Biochemist: How does a nanobody grip a site that mixes long, positively charged side chains with exposed greasy ones, spread over helices, strands and loops? That is the problem posed by this winged helix-turn-helix transcriptional regulator from a Candidatus Saccharibacteria bacterium.

The target is: MLDNLSEEELLIIHRGFYVFGDSTSLKILYELNKFGDKNFSDLRDHLNINPASLSKKLKVLIEVGLVVADRTHDNLRVFYSIGKHRRALRKFLESFEKISKQL

The starting nanobody is: QVQLVESGGGLVQAGDSLRLSCAASGRTSSLVAMGWFRQAPGKERERVASIIVIDDDTDYADSVKGRFTISRDNAKRTLYLQMNTLKPEDTAVYYCAALDEDDKDYWGQGTQVTVSS

Predicted complex (target, then binder):
Amino acid sequence: MLDNLSEEELLIIHRGFYVFGDSTSLKILYELNKFGDKNFSDLRDHLNINPASLSKKLKVLIEVGLVVADRTHDNLRVFYSIGKHRRALRKFLESFEKISKQL
Amino acid sequence: QVQLVESGGGLVQAGDSLRLSCAASGRTSSLVAMGWFRQAPGKERERVASIIVIDDDTDYADSVKGRFTISRDNAKRTLYLQMNTLKPEDTAVYYCAALDEDDKDYWGQGTQVTVSS
């Protein structure tokens, strides 16, 4: 599988693994994948993460395209969701869960 | 708490440009979004433009796309709305708004923009 990837695709995978090596970032991804879109305070409170750390992790996750921040059309409310590769990310996370349960 | 003070409104003619400013003070580091809203007489308040603080992603109402530009100056804690090619239908009270990390809204008192034919 990795043998068929361009150097650019390998760089993207490398950045993803760097993010996945961070437990806080992984918790954010699991929360959004499992429970859907959330605003800042919901993420902060559900994951019990201090606001500065959450903001820093969300910025990185958005920069690498794993999370998007969006708003409703008629107000300022901001919500966070899994980025455009949601299906691939979901399968990835489910595979790790499956492996961990068999260990 | 956050305080918002708008300025730059006035009376202009169709086709003119105008720049609104919103000075933010207080705990501005906790803001997650800012934006401009407007309310014309007899109409409901509508979103004109907004910006998400974390990535400066901007969004605009269809009626102002290509004519209005929202921007921020973090050093001065100021939000701007550059309004070009103004039309009579842009006449409204314009409000600066912000949202904090606790999903609490903050609103300015508004500034009148009047565009005559």

Structural biologist: Numbering is sequential along each chain, without an antibody scheme. The structures and binding effects are computed, so treat them as plausible estimates rather than measurements.

Biochemist: What does Leu99 to Asn do, in the nanobody's CDR3?

Structural biologist: It is predicted to bind more tightly, and becomes the working design. Leucine lies against target Leu76 and Arg77, while asparagine keeps only Leu76. New contacts appear elsewhere, including binder Val32 against target Val78 and a salt bridge from binder Asp59 to target Arg71, so the smaller, polar residue may let its neighbours settle.

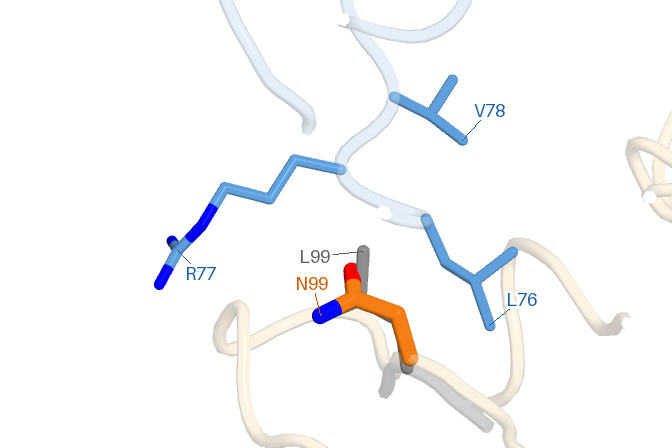
Leu99 to Asn near target Leu76, Arg77 and Val78, with the old side chain gray, the new one orange and target residues blue. Throughout, dashed lines are the polar contacts of just the one model drawn; some don't hold up in repeat predictions, and the text doesn't count them.

Biochemist: And Glu101 to Tyr, in the same loop?

Structural biologist: Predicted binding is about the same, so Glu101 stays. Tyrosine keeps the contact with target Phe40, reaches Pro51 and hydrogen-bonds to Ser55. Binder Asp59 loses its salt bridge, though, which may offset the gains.

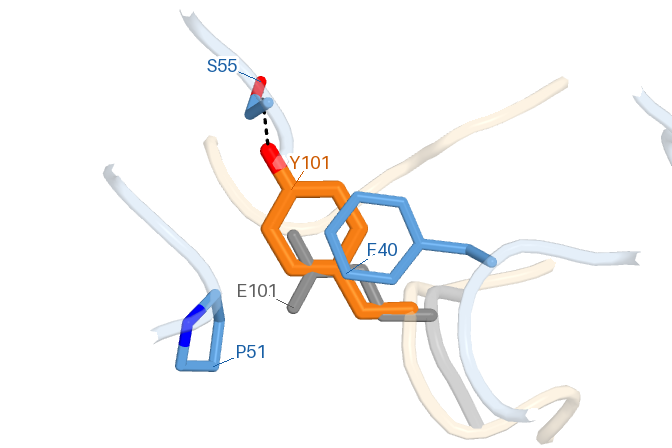
Glu101 to Tyr near target Phe40, Pro51 and Ser55.

Biochemist: What about Glu101 to Gln with Asp103 to Ser?

Structural biologist: The pair is predicted to bind more tightly, and both changes are kept. Gln101 still rests on target Phe40 and adds a backbone-to-backbone hydrogen bond with Ser41. Ser103 gives up aspartate's salt bridge to target Arg77, but binder Asp105 forms one. Perhaps this acidic loop has charge to spare, although neither change can take the credit alone.

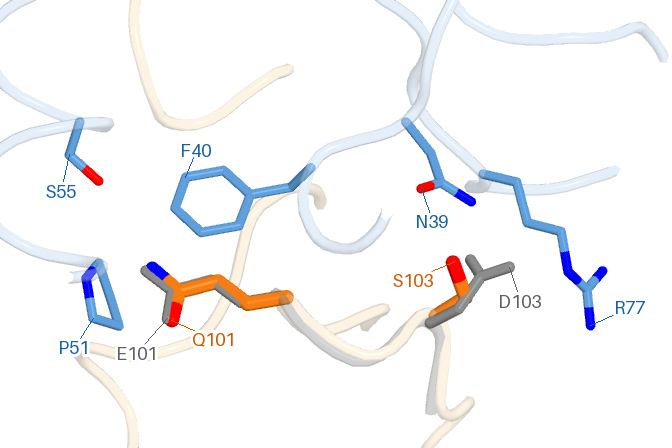
Glu101 to Gln and Asp103 to Ser near target Asn39, Phe40 and Arg77.

Biochemist: Ala97 to Arg, at the base of CDR3?

Structural biologist: That is predicted to bind much more weakly, so alanine stays. Alanine only grazes target Leu76. Arginine presses against it but brings positive charge near target Arg77, and binder Asn99 loses its contact there. Repulsion is a likely cause.

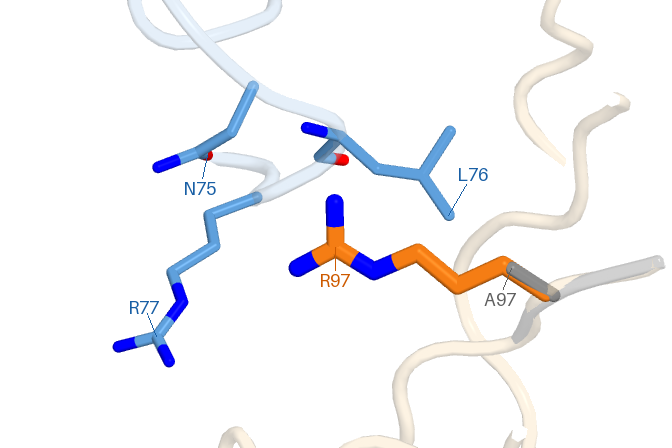
Ala97 to Arg near target Asn75, Leu76 and Arg77.

Biochemist: How does Asp105 to Glu fare, at the loop's other end?

Structural biologist: Tighter binding is predicted, and Glu105 joins the working design. The longer acid trades the salt bridge with target Arg77 for packing and a hydrogen bond with Asn75. Binder Asn99 now bonds to the backbone of that same residue, and framework Phe37 meets target His73 and Asp74. The extra reach seems to seat this target loop better.

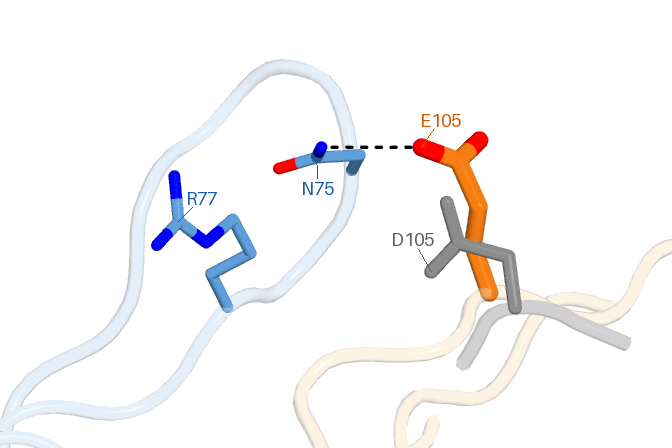
Asp105 to Glu near target Asn75 and Arg77.

Biochemist: In CDR2, what about Asp57 to Tyr with Asp59 to Thr?

Structural biologist: Together they are predicted to bind far more weakly, and are dropped. Asp57 holds target Arg71 through both a salt bridge and a backbone hydrogen bond, whereas tyrosine finds no lasting contact. Thr59 hydrogen-bonds to Arg71, which Asp59 only brushes by now, but that apparently cannot compensate.

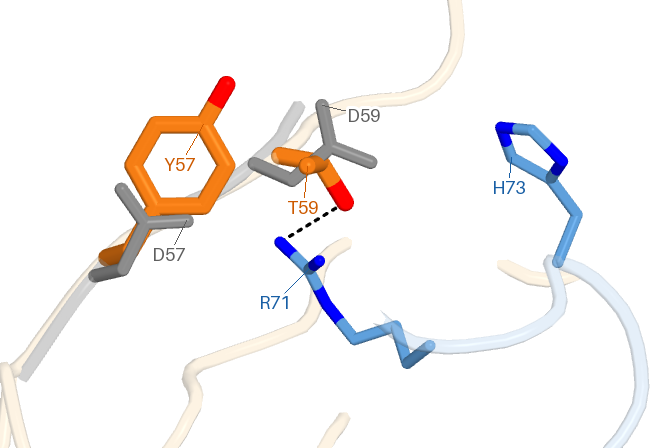
Asp57 to Tyr and Asp59 to Thr near target Arg71 and His73.

Biochemist: Asp57 to Arg, with Asp102 to Tyr in CDR3?

Structural biologist: Much weaker binding is predicted, so both aspartates stay. Arg57 keeps the backbone bond and adds a bond to target Ala69, but sets like charge beside Arg71. Tyr102 leans on target Phe40 in place of a salt bridge to Arg44. Either lost charge pair could matter.

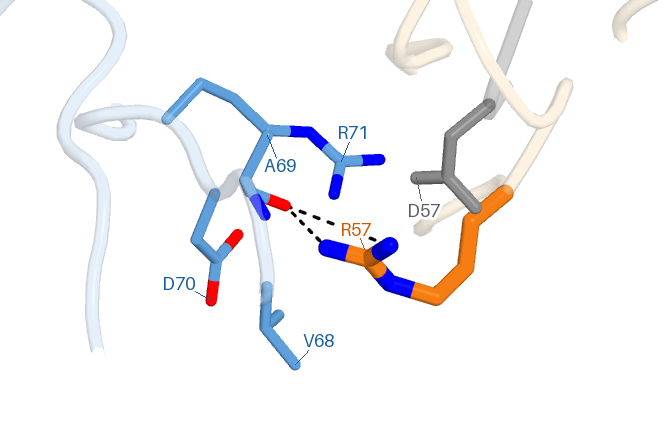
Asp57 to Arg near target Ala69, Asp70 and Arg71.

Biochemist: What happens with Asp55 to Trp, in CDR2?

Structural biologist: It is predicted to bind far more weakly, and is set aside. Aspartate sits against Ile62 on a target helix. Tryptophan might seem a natural partner for isoleucine, but no reliable bound arrangement emerges. Its bulk may not fit.

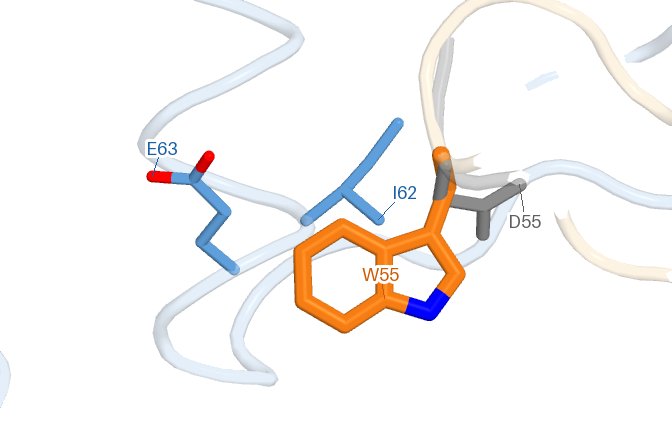
Asp55 to Trp near target Ile62 and Glu63.

Biochemist: Gly35 to Phe in CDR1, together with Asp57 to Ser?

Structural biologist: This design is predicted to bind much more weakly, and neither change is kept. Phenylalanine contacts target Leu76, which glycine hardly reaches, but binder Phe37 loses target His73 and Asp74. Ser57 keeps the backbone bond to target Arg71 without the salt bridge. Crowding and lost charge could both contribute.

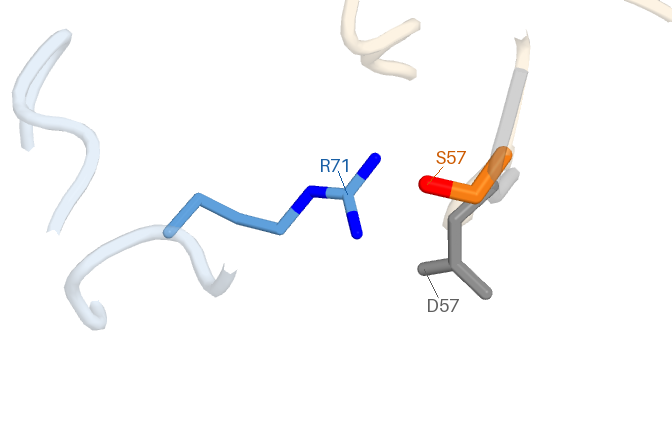
Asp57 to Ser beside target Arg71.

Biochemist: And Gly35 to Asp by itself?

Structural biologist: The prediction is far weaker binding, so glycine stays. No dependable complex emerges to inspect, but a carboxylate beside the greasy target Leu76 would plausibly be short of both room and water.

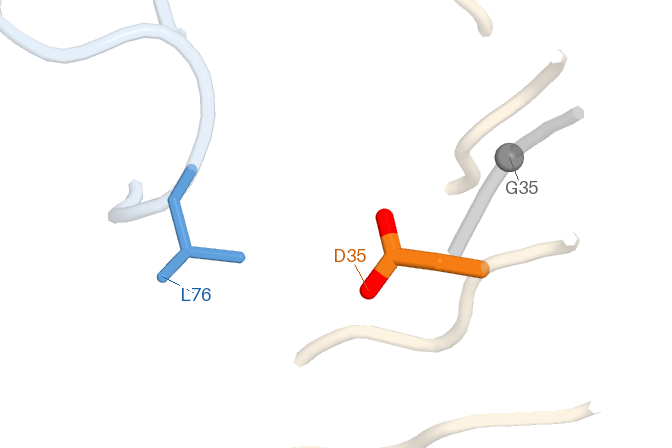
Gly35 to Asp beside target Leu76.

Biochemist: What of Ile54 to Asp, in CDR2?

Structural biologist: It is predicted to bind much more weakly, and is discarded. Isoleucine nestles against target Leu58, Lys59 and Ile62, with a backbone hydrogen bond to Lys59. With aspartate, the placement is uncertain. Despite the nearby lysine, this patch probably needs a hydrophobic partner.

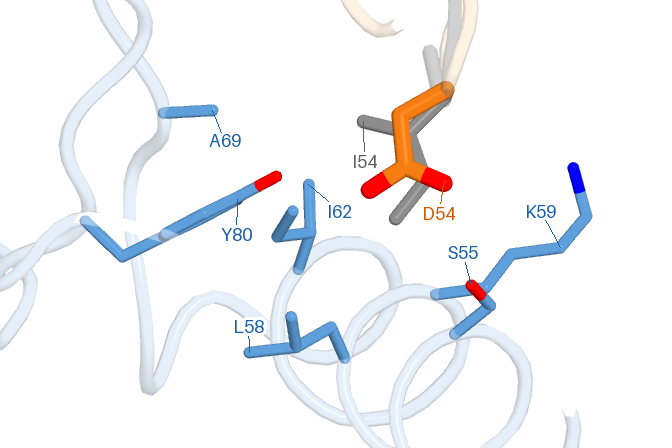
Ile54 to Asp, overlaid on the working design's pose, near target Leu58, Lys59 and Ile62.

Biochemist: Gly35 to Ile, with Ile51 to Gln in CDR2?

Structural biologist: Binding is predicted to be far weaker, so neither is adopted. Position 51 only skims target Arg71 either way. Ile35 touches target Leu76, and binder Phe37 again loses target His73 and Asp74. That echo of phenylalanine suggests crowding at 35, though Gln51 may share the blame.

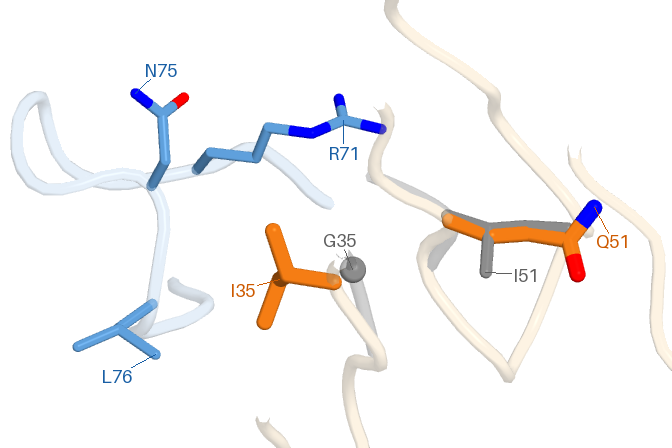
Gly35 to Ile and Ile51 to Gln near target Arg71, Asn75 and Leu76.

Biochemist: Gly35 to Asn, with Ser103 to Leu in CDR3?

Structural biologist: They are predicted to bind much more weakly, and are left behind. In the working design, Ser103 hydrogen-bonds to target Asn39 and lies against Arg77. Leucine's side chain cannot make that bond, and asparagine adds bulk at 35. With no trustworthy complex, the cause stays open.

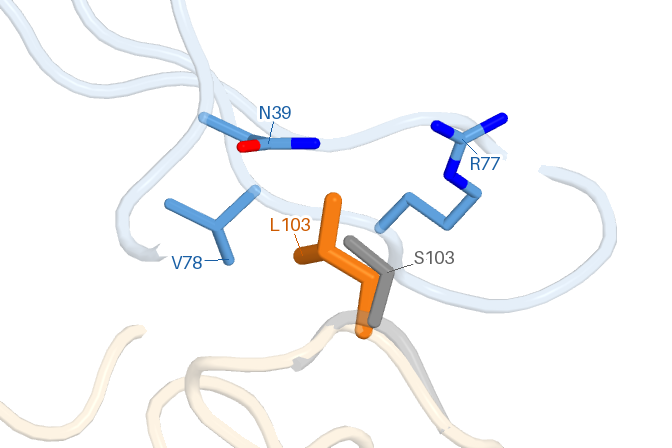
Ser103 to Leu, overlaid on the working design's pose, near target Asn39, Arg77 and Val78.

Biochemist: How about Ser50 to Asp, at the start of CDR2?

Structural biologist: Predicted binding hardly moves, so serine stays. Its hydrogen bond to target Arg71 becomes a salt bridge, with added packing against Arg71 and Leu76. The cost of stripping water from another charge may cancel the benefit.

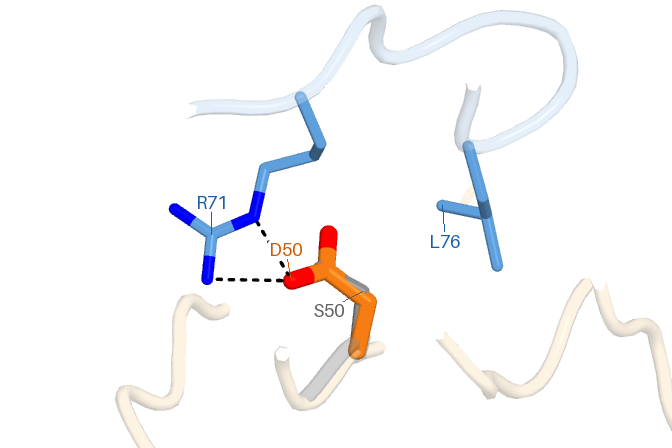
Ser50 to Asp near target Arg71 and Leu76.

Biochemist: And Ser50 to Tyr?

Structural biologist: Here the design is predicted to bind far more weakly, and is dropped. Tyrosine also hydrogen-bonds to target Arg71 and touches Leu76, and binder Arg47 gains bonds to the target backbone. Yet binder Val32 loses target Val78, and binder Phe37 loses target His73 and Asp74. The ring may wedge these surfaces out of register.

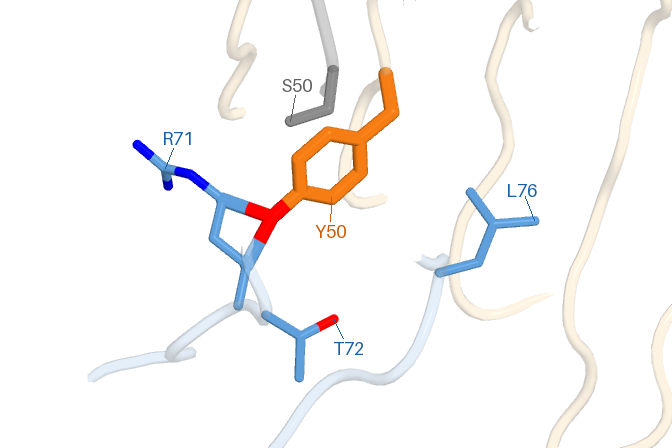
Ser50 to Tyr near target Arg71, Thr72 and Leu76.

Biochemist: Ile51 to Leu, next door?

Structural biologist: It is predicted to bind about as tightly, and isoleucine stays. Both residues make only glancing contact with target Arg71, so this conservative swap probably alters little.

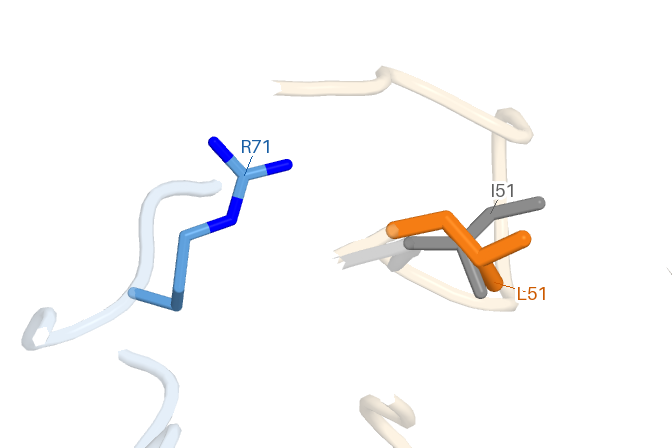
Ile51 to Leu near target Arg71.

Biochemist: What about Ser50 to Gly with Asp57 to Glu?

Structural biologist: Much weaker binding is predicted, and neither is retained. Both positions let go of target Arg71, although binder Asp59 picks up a salt bridge to it. Binder Phe37 and Asp55 lose packing too. Keeping the charge at 57 is not enough here, but the two effects cannot be separated.

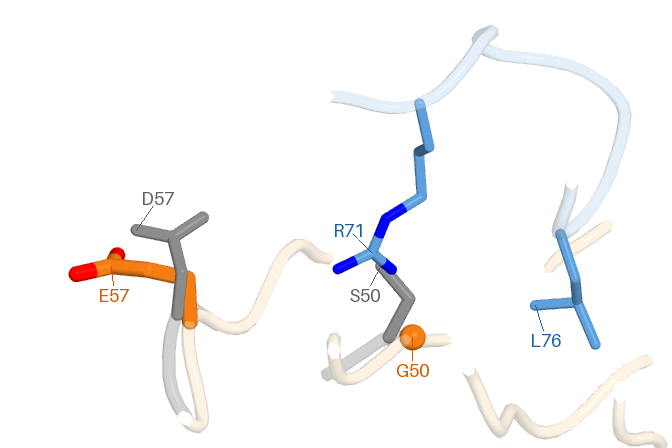
Ser50 to Gly and Asp57 to Glu near target Arg71 and Leu76.

Biochemist: Which design is best overall?

Structural biologist: The one carrying Leu99 to Asn, Glu101 to Gln, Asp103 to Ser and Asp105 to Glu, all in CDR3. It is predicted to bind far more tightly than the start, with a confidently modelled interface.

Its sequence is: QVQLVESGGGLVQAGDSLRLSCAASGRTSSLVAMGWFRQAPGKERERVASIIVIDDDTDYADSVKGRFTISRDNAKRTLYLQMNTLKPEDTAVYYCAANDQDSKEYWGQGTQVTVSS

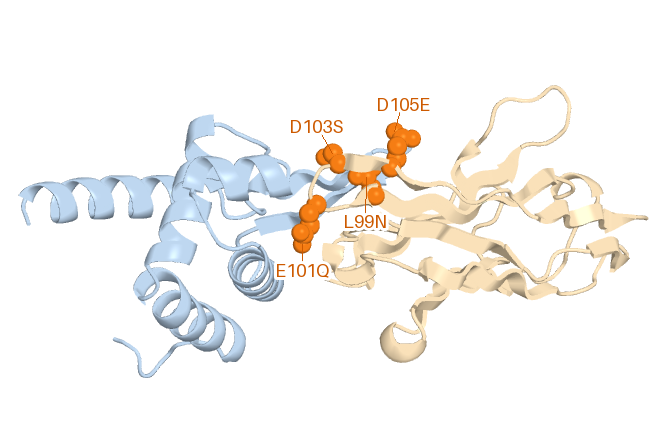
The final complex, with the target pale blue, the binder pale orange and side chains that differ from the start as orange spheres.

Biochemist: So what does this target want?

Structural biologist: The predictions favor hydrophobic binder residues at 54, against target Leu58, Lys59 and Ile62, and at 52, along the strand from Ala69 to Arg71. Target Arg71 suits a compact polar residue at binder 50 and aspartate at 57, though 57 is never changed alone. Framework Phe37 and Arg47 hold the target loop around His73.

In CDR3, they favor Asn99 and Glu105 bonding to target Asn75, and the neutral pair Gln101 and Ser103 near target Phe40 and Asn39, with Asp102 still facing Arg44. They argue against side chains at binder 35, large rings at 50 or 55, an acid at 54 and positive charge near target Arg71 or Arg77. An added contact seems worthwhile only if the surrounding ones survive.